Tuning a nanobody against a Sphingomonadaceae DUF6968 protein

The starting design was a 125-residue nanobody that sat across a strand and a helix of its target, a DUF6968 domain-containing protein from Sphingomonadaceae. All structures and effects here were predicted, and none came from measurement.

Target: MVDDVIAERMFMVDGCEVFCRFFKPERDGSDFSCRYVIDWPDKAKARYVLGVDSIQALLLAMQSAHVDLLMVRKDDGASVIWLDRESLGLPLSQGLRDLDPDGYF

Starting nanobody: QVQLVESGGGLVQTGGSLRLSCAASGRTSYLRAMGWFRQAPGKEREFVSSIDWLGDLLFYANSVKGRFTISRDNAKNTVYLQMNSLKAEDTAVYYCAASETATPHLDDPSRYDYWGQGTQVTVSS

Folding the sequences together gives this model.
């Protein structure tokens, strides 16, 4: 069937282009699954989230990808930027806002 | 590659309080939720409480609502379970669990990727 990329963004991670791609949410029983892939310089990493509908699955996927990117900055000391800014323009839950210094969307 | 270590269990009288801690270590940046389950001898493991970092959501089993509070240290990969007004039926081994996947089914133990060794809580009269 379909691995449709529905949205993507390019980040600069320590000077390397790193693409993050979101796939069309798919029904998974009574839930929806939303897959995303981050093409880290050493290896692409695919992950997914589940939501009760396609909106929640997509929202949680964008939030999960955002945390992945911010944790590389926090855990590895890597530079992670988008459009020459430290804010990455993705949604973030209120409990994790200290990881996003600029708050730019 | 994630290790969970529980602490804070012990013996307490009915009506008393205990605070459990679960510290996560290792490759923790992929964690999205942590929770507590418990198992009494001869019974199935049951859900107690969980916290979902992405949605800022707290979940509780009906049997513990109003008595137990789950919380997370914002700066650490540590969750706490404050247990108040303890009853004899709260006696069990309490297990910490963690998940790398956000999901609406955090009361389902099959959704958790990592488990601690457990800490005994014994409530006596």
């Amino acid at each position: 069937m379909v691995d449709d990329v529905i949205a993507e963004r390019m980040f600069m991670v320590d000077g390397c282009e790193v693409f993050c791609r979101f796939f069309k949410p798919e029904r998974d029983g009574s839930d929806f699954s939303c897959r995303y892939v981050i093409d880290w310089p050493d290896k692409a990493k695919a992950r997914y989230v589940l939501g009760v509908d396609s909106i929640q699955a997509l929202l949680l996927a964008m939030q999960s990808a955002h945390v992945d990117l911010l944790m590389v900055r926090k855990d590895d000391g890597a530079s992670v930027i988008w459009l020459d800014r430290e804010s990455l323009g993705l949604p973030l839950s209120q409990g994790l806002r200290d990881l996003d210094p600029d708050g730019y969307f | 590659q994630v290790q969970l270590v529980e602490s804070g269990g012990g013996l307490v009288q009915t009506g008393g309080s205990l605070r459990l801690s679960c510290a996560a270590s290792g490759r923790t940046s992929y964690l999205r939720a942590m929770g507590w389950f418990r198992q009494a001898p001869g019974k199935e493991r049951e859900f107690v409480s969980s916290i979902d970092w992405l949605g800022d959501l707290l979940f509780y089993a009906n049997s513990v609502k109003g008595r137990f509070t789950i919380s997370r240290d914002n700066a650490k990969n540590t969750v706490y379970l404050q247990m108040n007004s303890l009853k004899a039926e709260d006696t069990a081994v309490y297990y910490c669990a963690a998940s790398e996947t956000a999901t609406p089914h955090l009361d389902d133990p099959s959704r958790y990727d990592y488990w601690g060794q457990g800490t005994q809580v014994t409530v006596s009269s």

Numbering runs sequentially along each chain, without an antibody scheme. The binder's CDR3 followed the target strand from Arg47 to Gly51, making backbone hydrogen bonds through Glu100 and Ala102. In CDR1, Tyr30 lay against the target's Lys45, Arg47 and Asp68, while Arg32 met the helix, as did Leu54 of CDR2. Each candidate was built on and compared with the reference, meaning the best design so far.

With Asp56→Glu in CDR2 and Thr103→Val in CDR3, predicted binding dropped sharply. Asp56 had hydrogen-bonded to the backbone of the target's Gly95, and Thr103 had rested on its Leu50. The candidate could not be placed reliably. Either the longer acid or the missing hydroxyl may have been responsible, and neither substitution was kept.

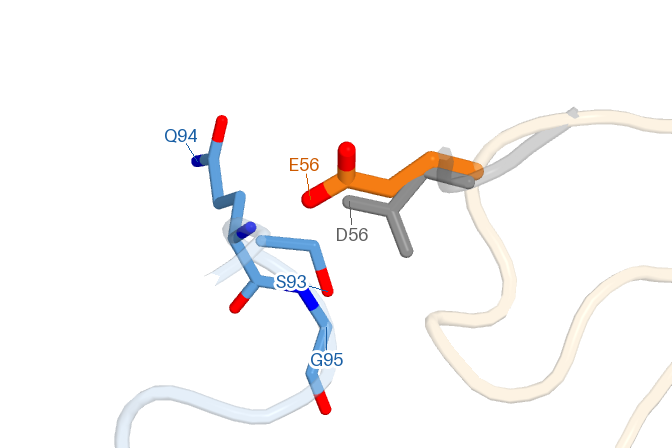
Asp56→Glu overlaid on the earlier pose near target Ser93, Gln94 and Gly95, with the old side chain gray, the new one orange and the target blue. In every panel, a dashed line is a polar contact in that particular model; the text goes by what most predictions agree on, which may be fewer bonds.

Following Ala102→Val, Pro109→Glu and Arg111→Phe, all in CDR3, modelled binding was enhanced. Val102 kept alanine's contact with the target's Val49 and backbone bond to Leu50, and also reached Leu60. Phe111 packed against Leu50, which arginine had only grazed, while position 109 had no lasting contact either way. Elsewhere, the binder's Ser29 gained a hydrogen bond to Asp75. Better coverage of hydrophobic side chains plausibly helped, and all three substitutions entered the reference.

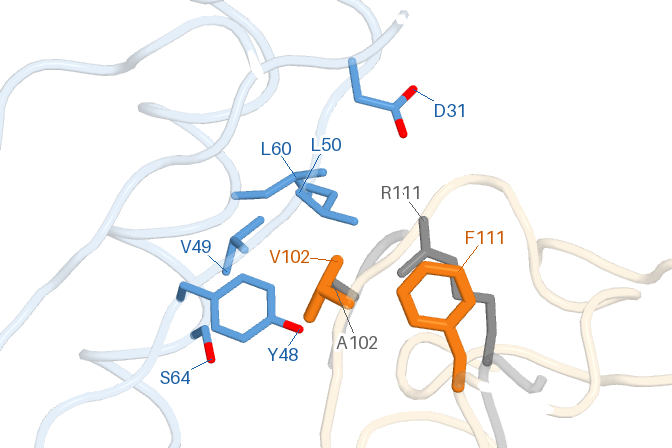
Ala102→Val and Arg111→Phe beside target Val49, Leu50 and Leu60.

Tyr30→Ala and Arg32→Lys in CDR1, with Thr103→Ile in CDR3, made the nanobody a much poorer predicted binder. Besides replacing a Leu50 contact, this removed the Tyr30 ring and the arginine that had salt-bridged to the target's Asp68, hydrogen-bonded to Ser64 and leaned on Val67. No dependable binding mode emerged, and the blame could not be divided.

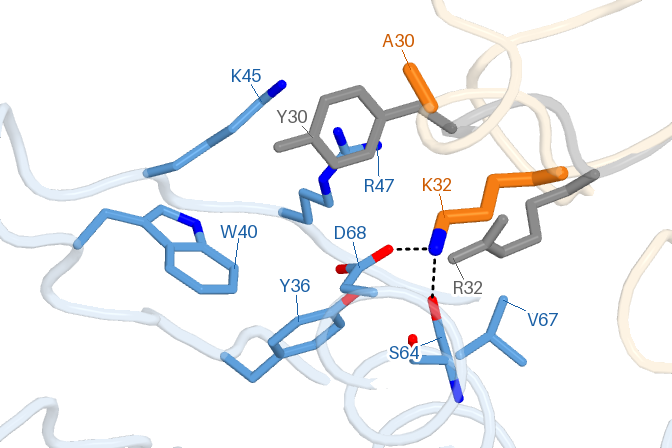
Tyr30→Ala and Arg32→Lys near target Lys45, Arg47, Ser64 and Asp68.

If Arg32→Tyr was made alone, the nanobody was expected to bind far worse. Arginine had sat close to the target's Arg47, a like charge, but removing that pairing brought no benefit and left the complex uncertain. Tyrosine can donate a hydrogen bond, yet it cannot replace the salt bridge to Asp68.

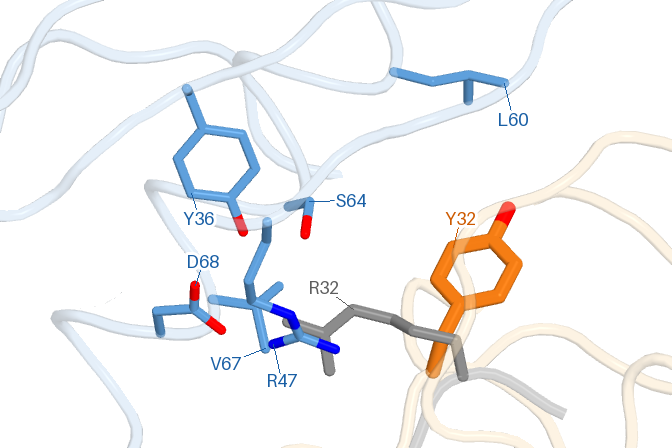
Arg32→Tyr among target Arg47, Ser64, Val67 and Asp68.

Given Arg32→Ile, computed binding also fell steeply, with no trustworthy placement. Isoleucine might have suited the target's Val67, but it offered nothing polar to Ser64 or Asp68. This suggested that arginine supplied more than packing.

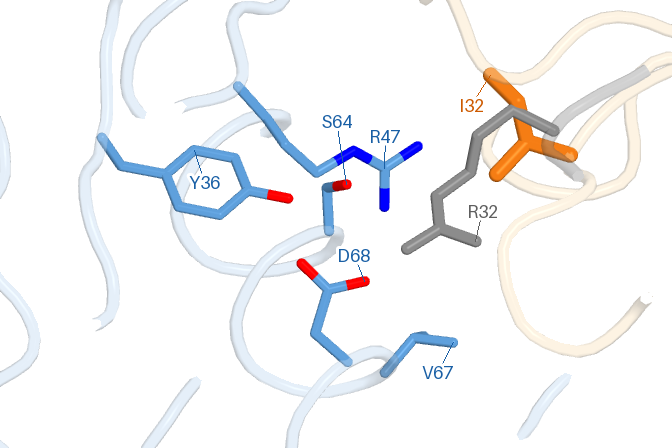
Arg32→Ile overlaid on the earlier pose near target Ser64, Val67 and Asp68.

After Tyr30→Asp and Arg32→Lys, predicted binding was greatly reduced, and the docking was again unresolved. Aspartate might have complemented the target's Lys45 and Arg47, but it gave up the ring and put an acid where Tyr30 had touched Asp68. Lysine kept the charge without arginine's broad hydrogen-bonding head. Either could have caused the loss.

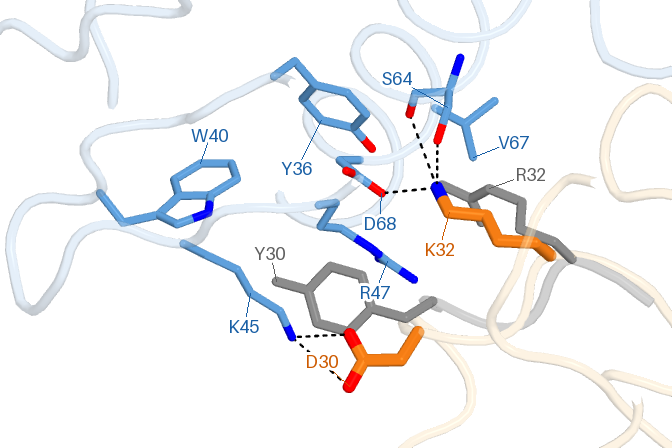
Tyr30→Asp and Arg32→Lys near target Lys45, Arg47, Ser64 and Asp68.

Val102→Ile in CDR3 made the nanobody bind much worse in the prediction. Isoleucine retained valine's contacts with the target's Val49, Leu50 and Leu60, so these did not explain the drop. Farther away, the binder's Ser29 lost its bond to Asp75 and Tyr30 left Asp68, although Leu54 gained a backbone bond to Ser93. The extra carbon may have nudged the whole interface. Valine stayed.

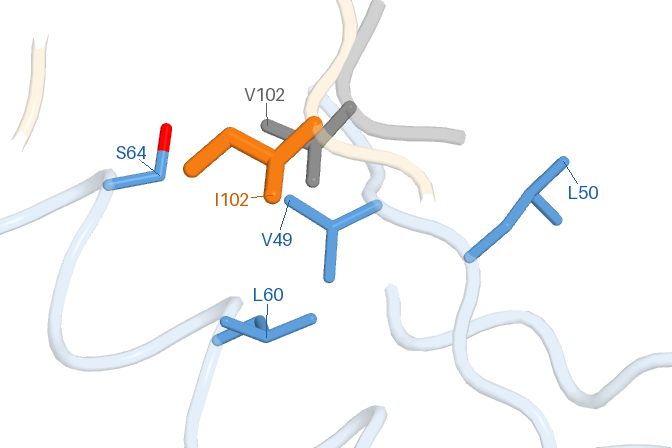
Val102→Ile beside target Val49, Leu50 and Leu60.

With Trp53→Phe made in CDR2, the nanobody was expected to bind better. Tryptophan had packed against the target's Gln63, Val67 and Leu96, whereas phenylalanine only brushed Ser93 and Leu96. The neighbouring Leu54 traded its packing on Ser93 and Leu96 for Gln63 and Ser64, and gained a backbone hydrogen bond to Ser93. The smaller ring perhaps let the loop settle against the helix. Phe53 joined the reference.

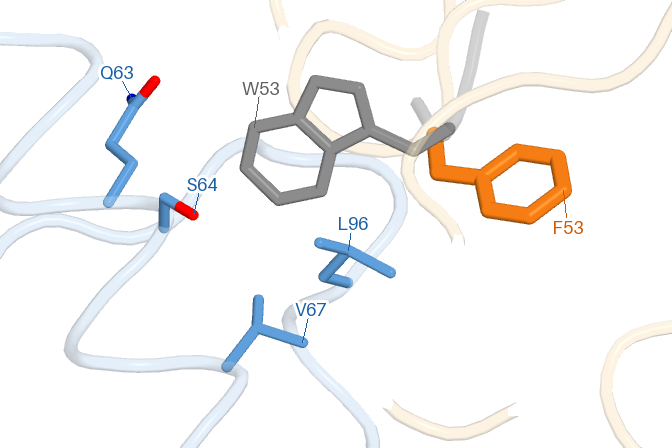
Trp53→Phe near target Gln63, Ser64, Val67 and Leu96.

Given Arg32→Asn, modelled binding dropped heavily, and no convincing complex formed. Asparagine is polar but short and neutral, so it probably could not bridge the target's Ser64 and Asp68 as arginine had.

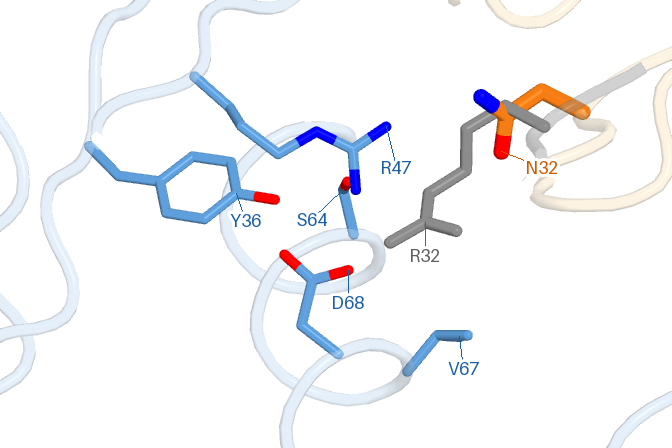
Arg32→Asn near target Ser64, Val67 and Asp68.

Following Tyr30→Phe, Gly55→Ser and Pro104→Phe, one in each CDR, predicted binding was severely reduced. Tyr30 lost its hydroxyl, and Gly55, which had just grazed the target's Ser93, gained a side chain. A bulky ring replaced the rigid proline that had lain on Leu50, Gly51 and Val52. With the binder's position in doubt, no single cause could be picked out.

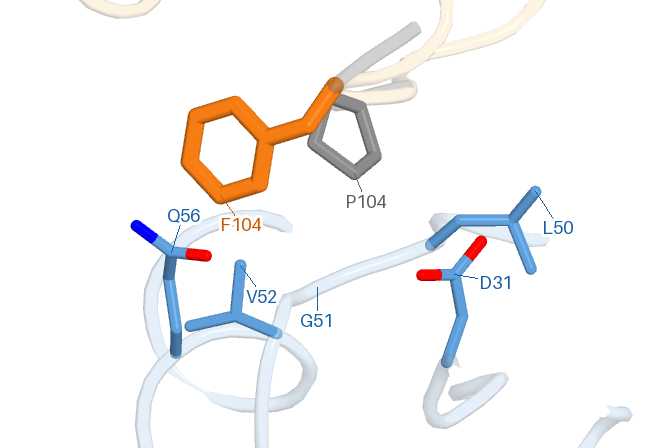
Pro104→Phe beside target Leu50, Gly51 and Val52.

Tyr30→Arg in CDR1 and Thr101→Arg in CDR3 made for far weaker computed binding. Arg30 lost tyrosine's packing and backbone bond and sat near the target's Arg47, while Arg101 gave up threonine's contact with Tyr48. The binder shifted, and its Phe111 came off Leu50. Repulsion from the basic patch at Lys45 and Arg47 was a likely contributor.

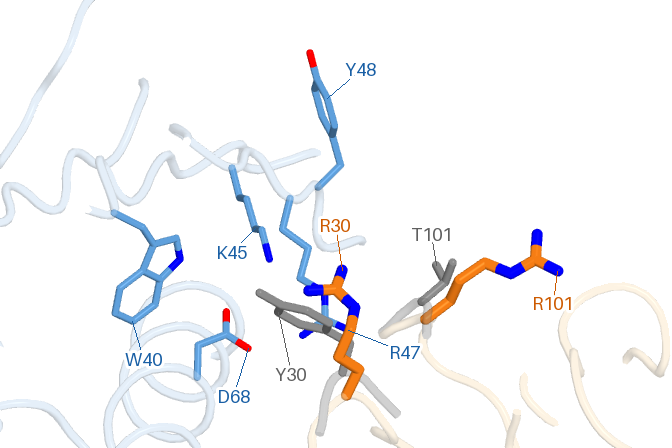
Tyr30→Arg and Thr101→Arg near target Lys45, Arg47 and Tyr48.

If Ser29→Leu was made in CDR1, the nanobody was predicted to bind worse. Leucine still touched the target's Met71 but could not reproduce serine's hydrogen bond to Asp75. New helix contacts from the binder's Arg32 and Phe53 apparently did not compensate, so serine was retained.

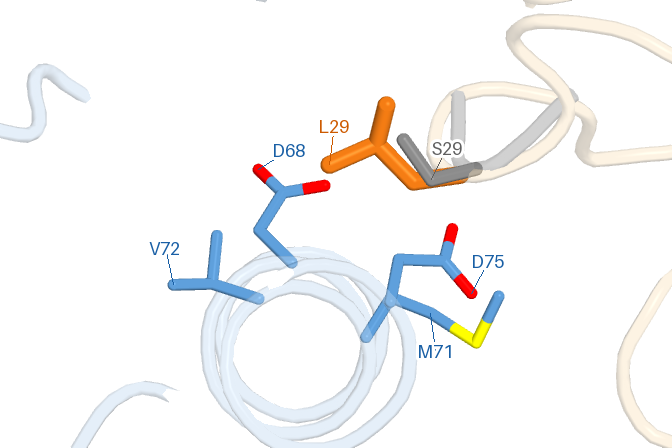
Ser29→Leu beside target Met71 and Asp75.

With Arg32→Phe, Phe53→Tyr and Glu100→Ser, spread over the three CDRs, expected binding fell sharply and the pose became unreliable. Phe53 had made little contact, and Glu100 had bonded to the target's Arg47 through its backbone. Losing Arg32 was the likeliest cause, given the earlier single substitutions, though it was not isolated here.

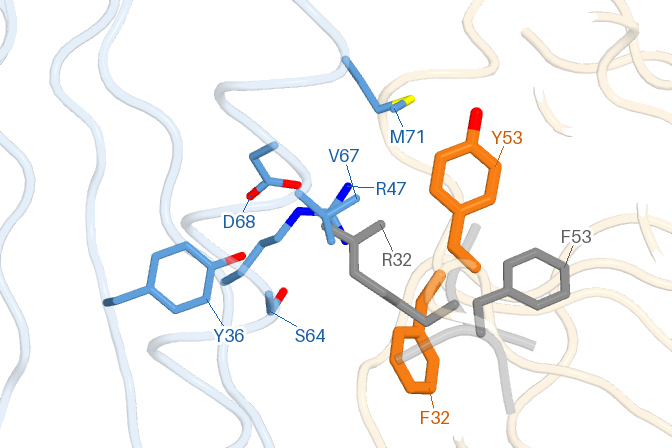
Arg32→Phe and Phe53→Tyr near target Ser64, Val67 and Asp68.

After Val102→Ala and Phe111→Arg restored two starting CDR3 residues, modelled binding was reduced. Alanine no longer reached the target's Leu60, and arginine only skimmed Asp31 and Leu50. The binder's Asp56 regained its bond to Gly95, but that was not enough. Since Glu109 remained, the result supported the value of the hydrophobic pair, without separating its members. The reference kept both.

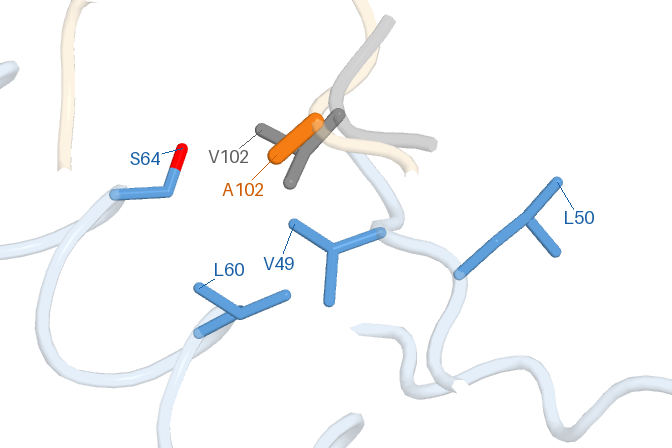
Val102→Ala beside target Val49, Leu50 and Leu60.

Leu54→Lys in CDR2 made the nanobody a far worse binder by prediction, with no credible placement. Leucine had nestled against the target's Gln63, Ser64 and Val67, its backbone bonded to Ser93. A flexible, charged side chain probably fitted this uncharged patch poorly.

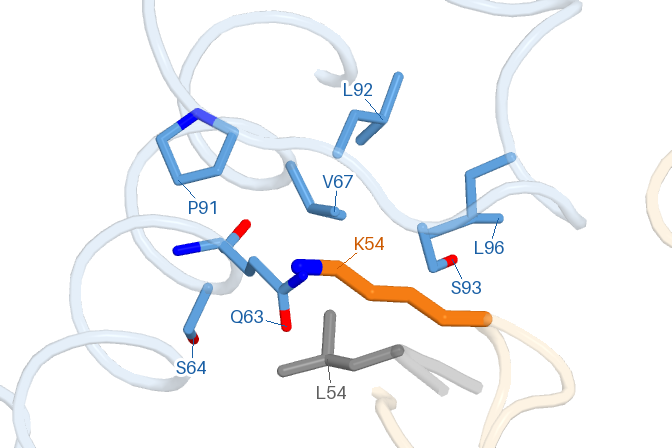
Leu54→Lys overlaid on the earlier pose near target Gln63, Ser64, Val67 and Ser93.

If Gly55→Arg in CDR2 and Phe111→Tyr in CDR3 were made together, the nanobody was expected to bind better. Where glycine had hardly met the target, arginine packed against Leu60, presumably through its aliphatic stem. Tyrosine preserved the ring contact with Leu50. The added packing was a plausible explanation, but neither substitution was tested alone. Both were kept.

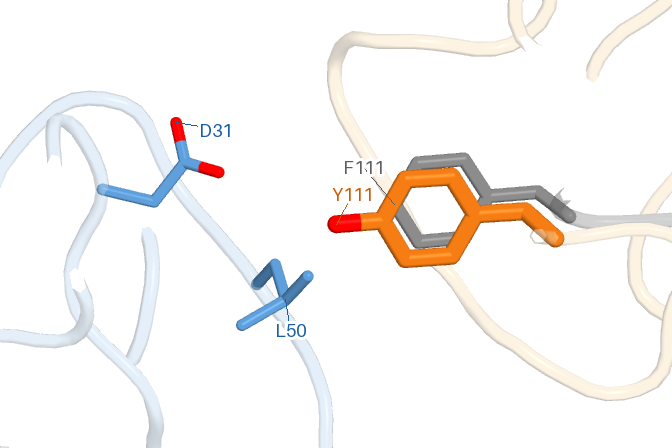
Phe111→Tyr beside target Asp31 and Leu50.

That candidate was the best overall, with a confidently modelled interface and far better predicted binding than the start. It carried Trp53→Phe, Gly55→Arg, Ala102→Val, Pro109→Glu and Arg111→Tyr.

Final nanobody: QVQLVESGGGLVQTGGSLRLSCAASGRTSYLRAMGWFRQAPGKEREFVSSIDFLRDLLFYANSVKGRFTISRDNAKNTVYLQMNSLKAEDTAVYYCAASETVTPHLDDESYYDYWGQGTQVTVSS

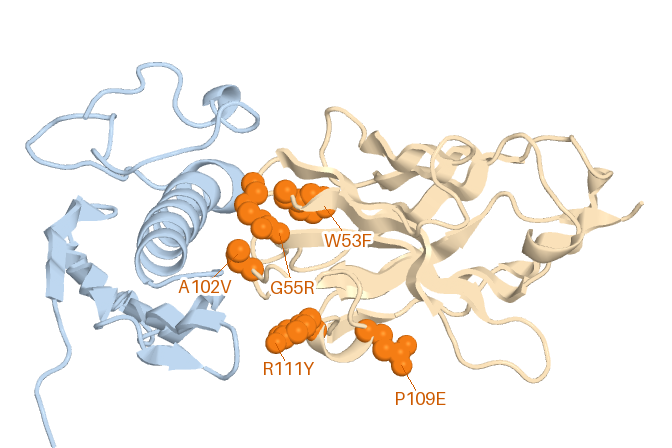
The final complex, with the target pale blue, the binder pale orange and side chains that differ from the start as orange spheres.

On the target's helix, the predictions favored binder Arg32 for its reach to Ser64 and Asp68, since every candidate replacing it fared far worse. They also favored a small hydrogen-bonding residue at 29 for Asp75, leucine at 54 against Gln63 and Ser64, and phenylalanine over tryptophan at 53. Tyr30 seemed worth keeping against Lys45 and Arg47, although it was only ever changed alongside other residues.

Along the strand, the predictions favored preserving the CDR3 backbone bonds to Arg47 and Leu50 and covering the target's Val49, Leu50 and Leu60. The best combination had valine at binder position 102, an aromatic ring at 111 and arginine at 55, with Thr101, Thr103 and Pro104 unchanged. They argued against going larger than valine at 102, putting lysine at 54, or adding arginines at 30 and 101 beside the target's basic patch.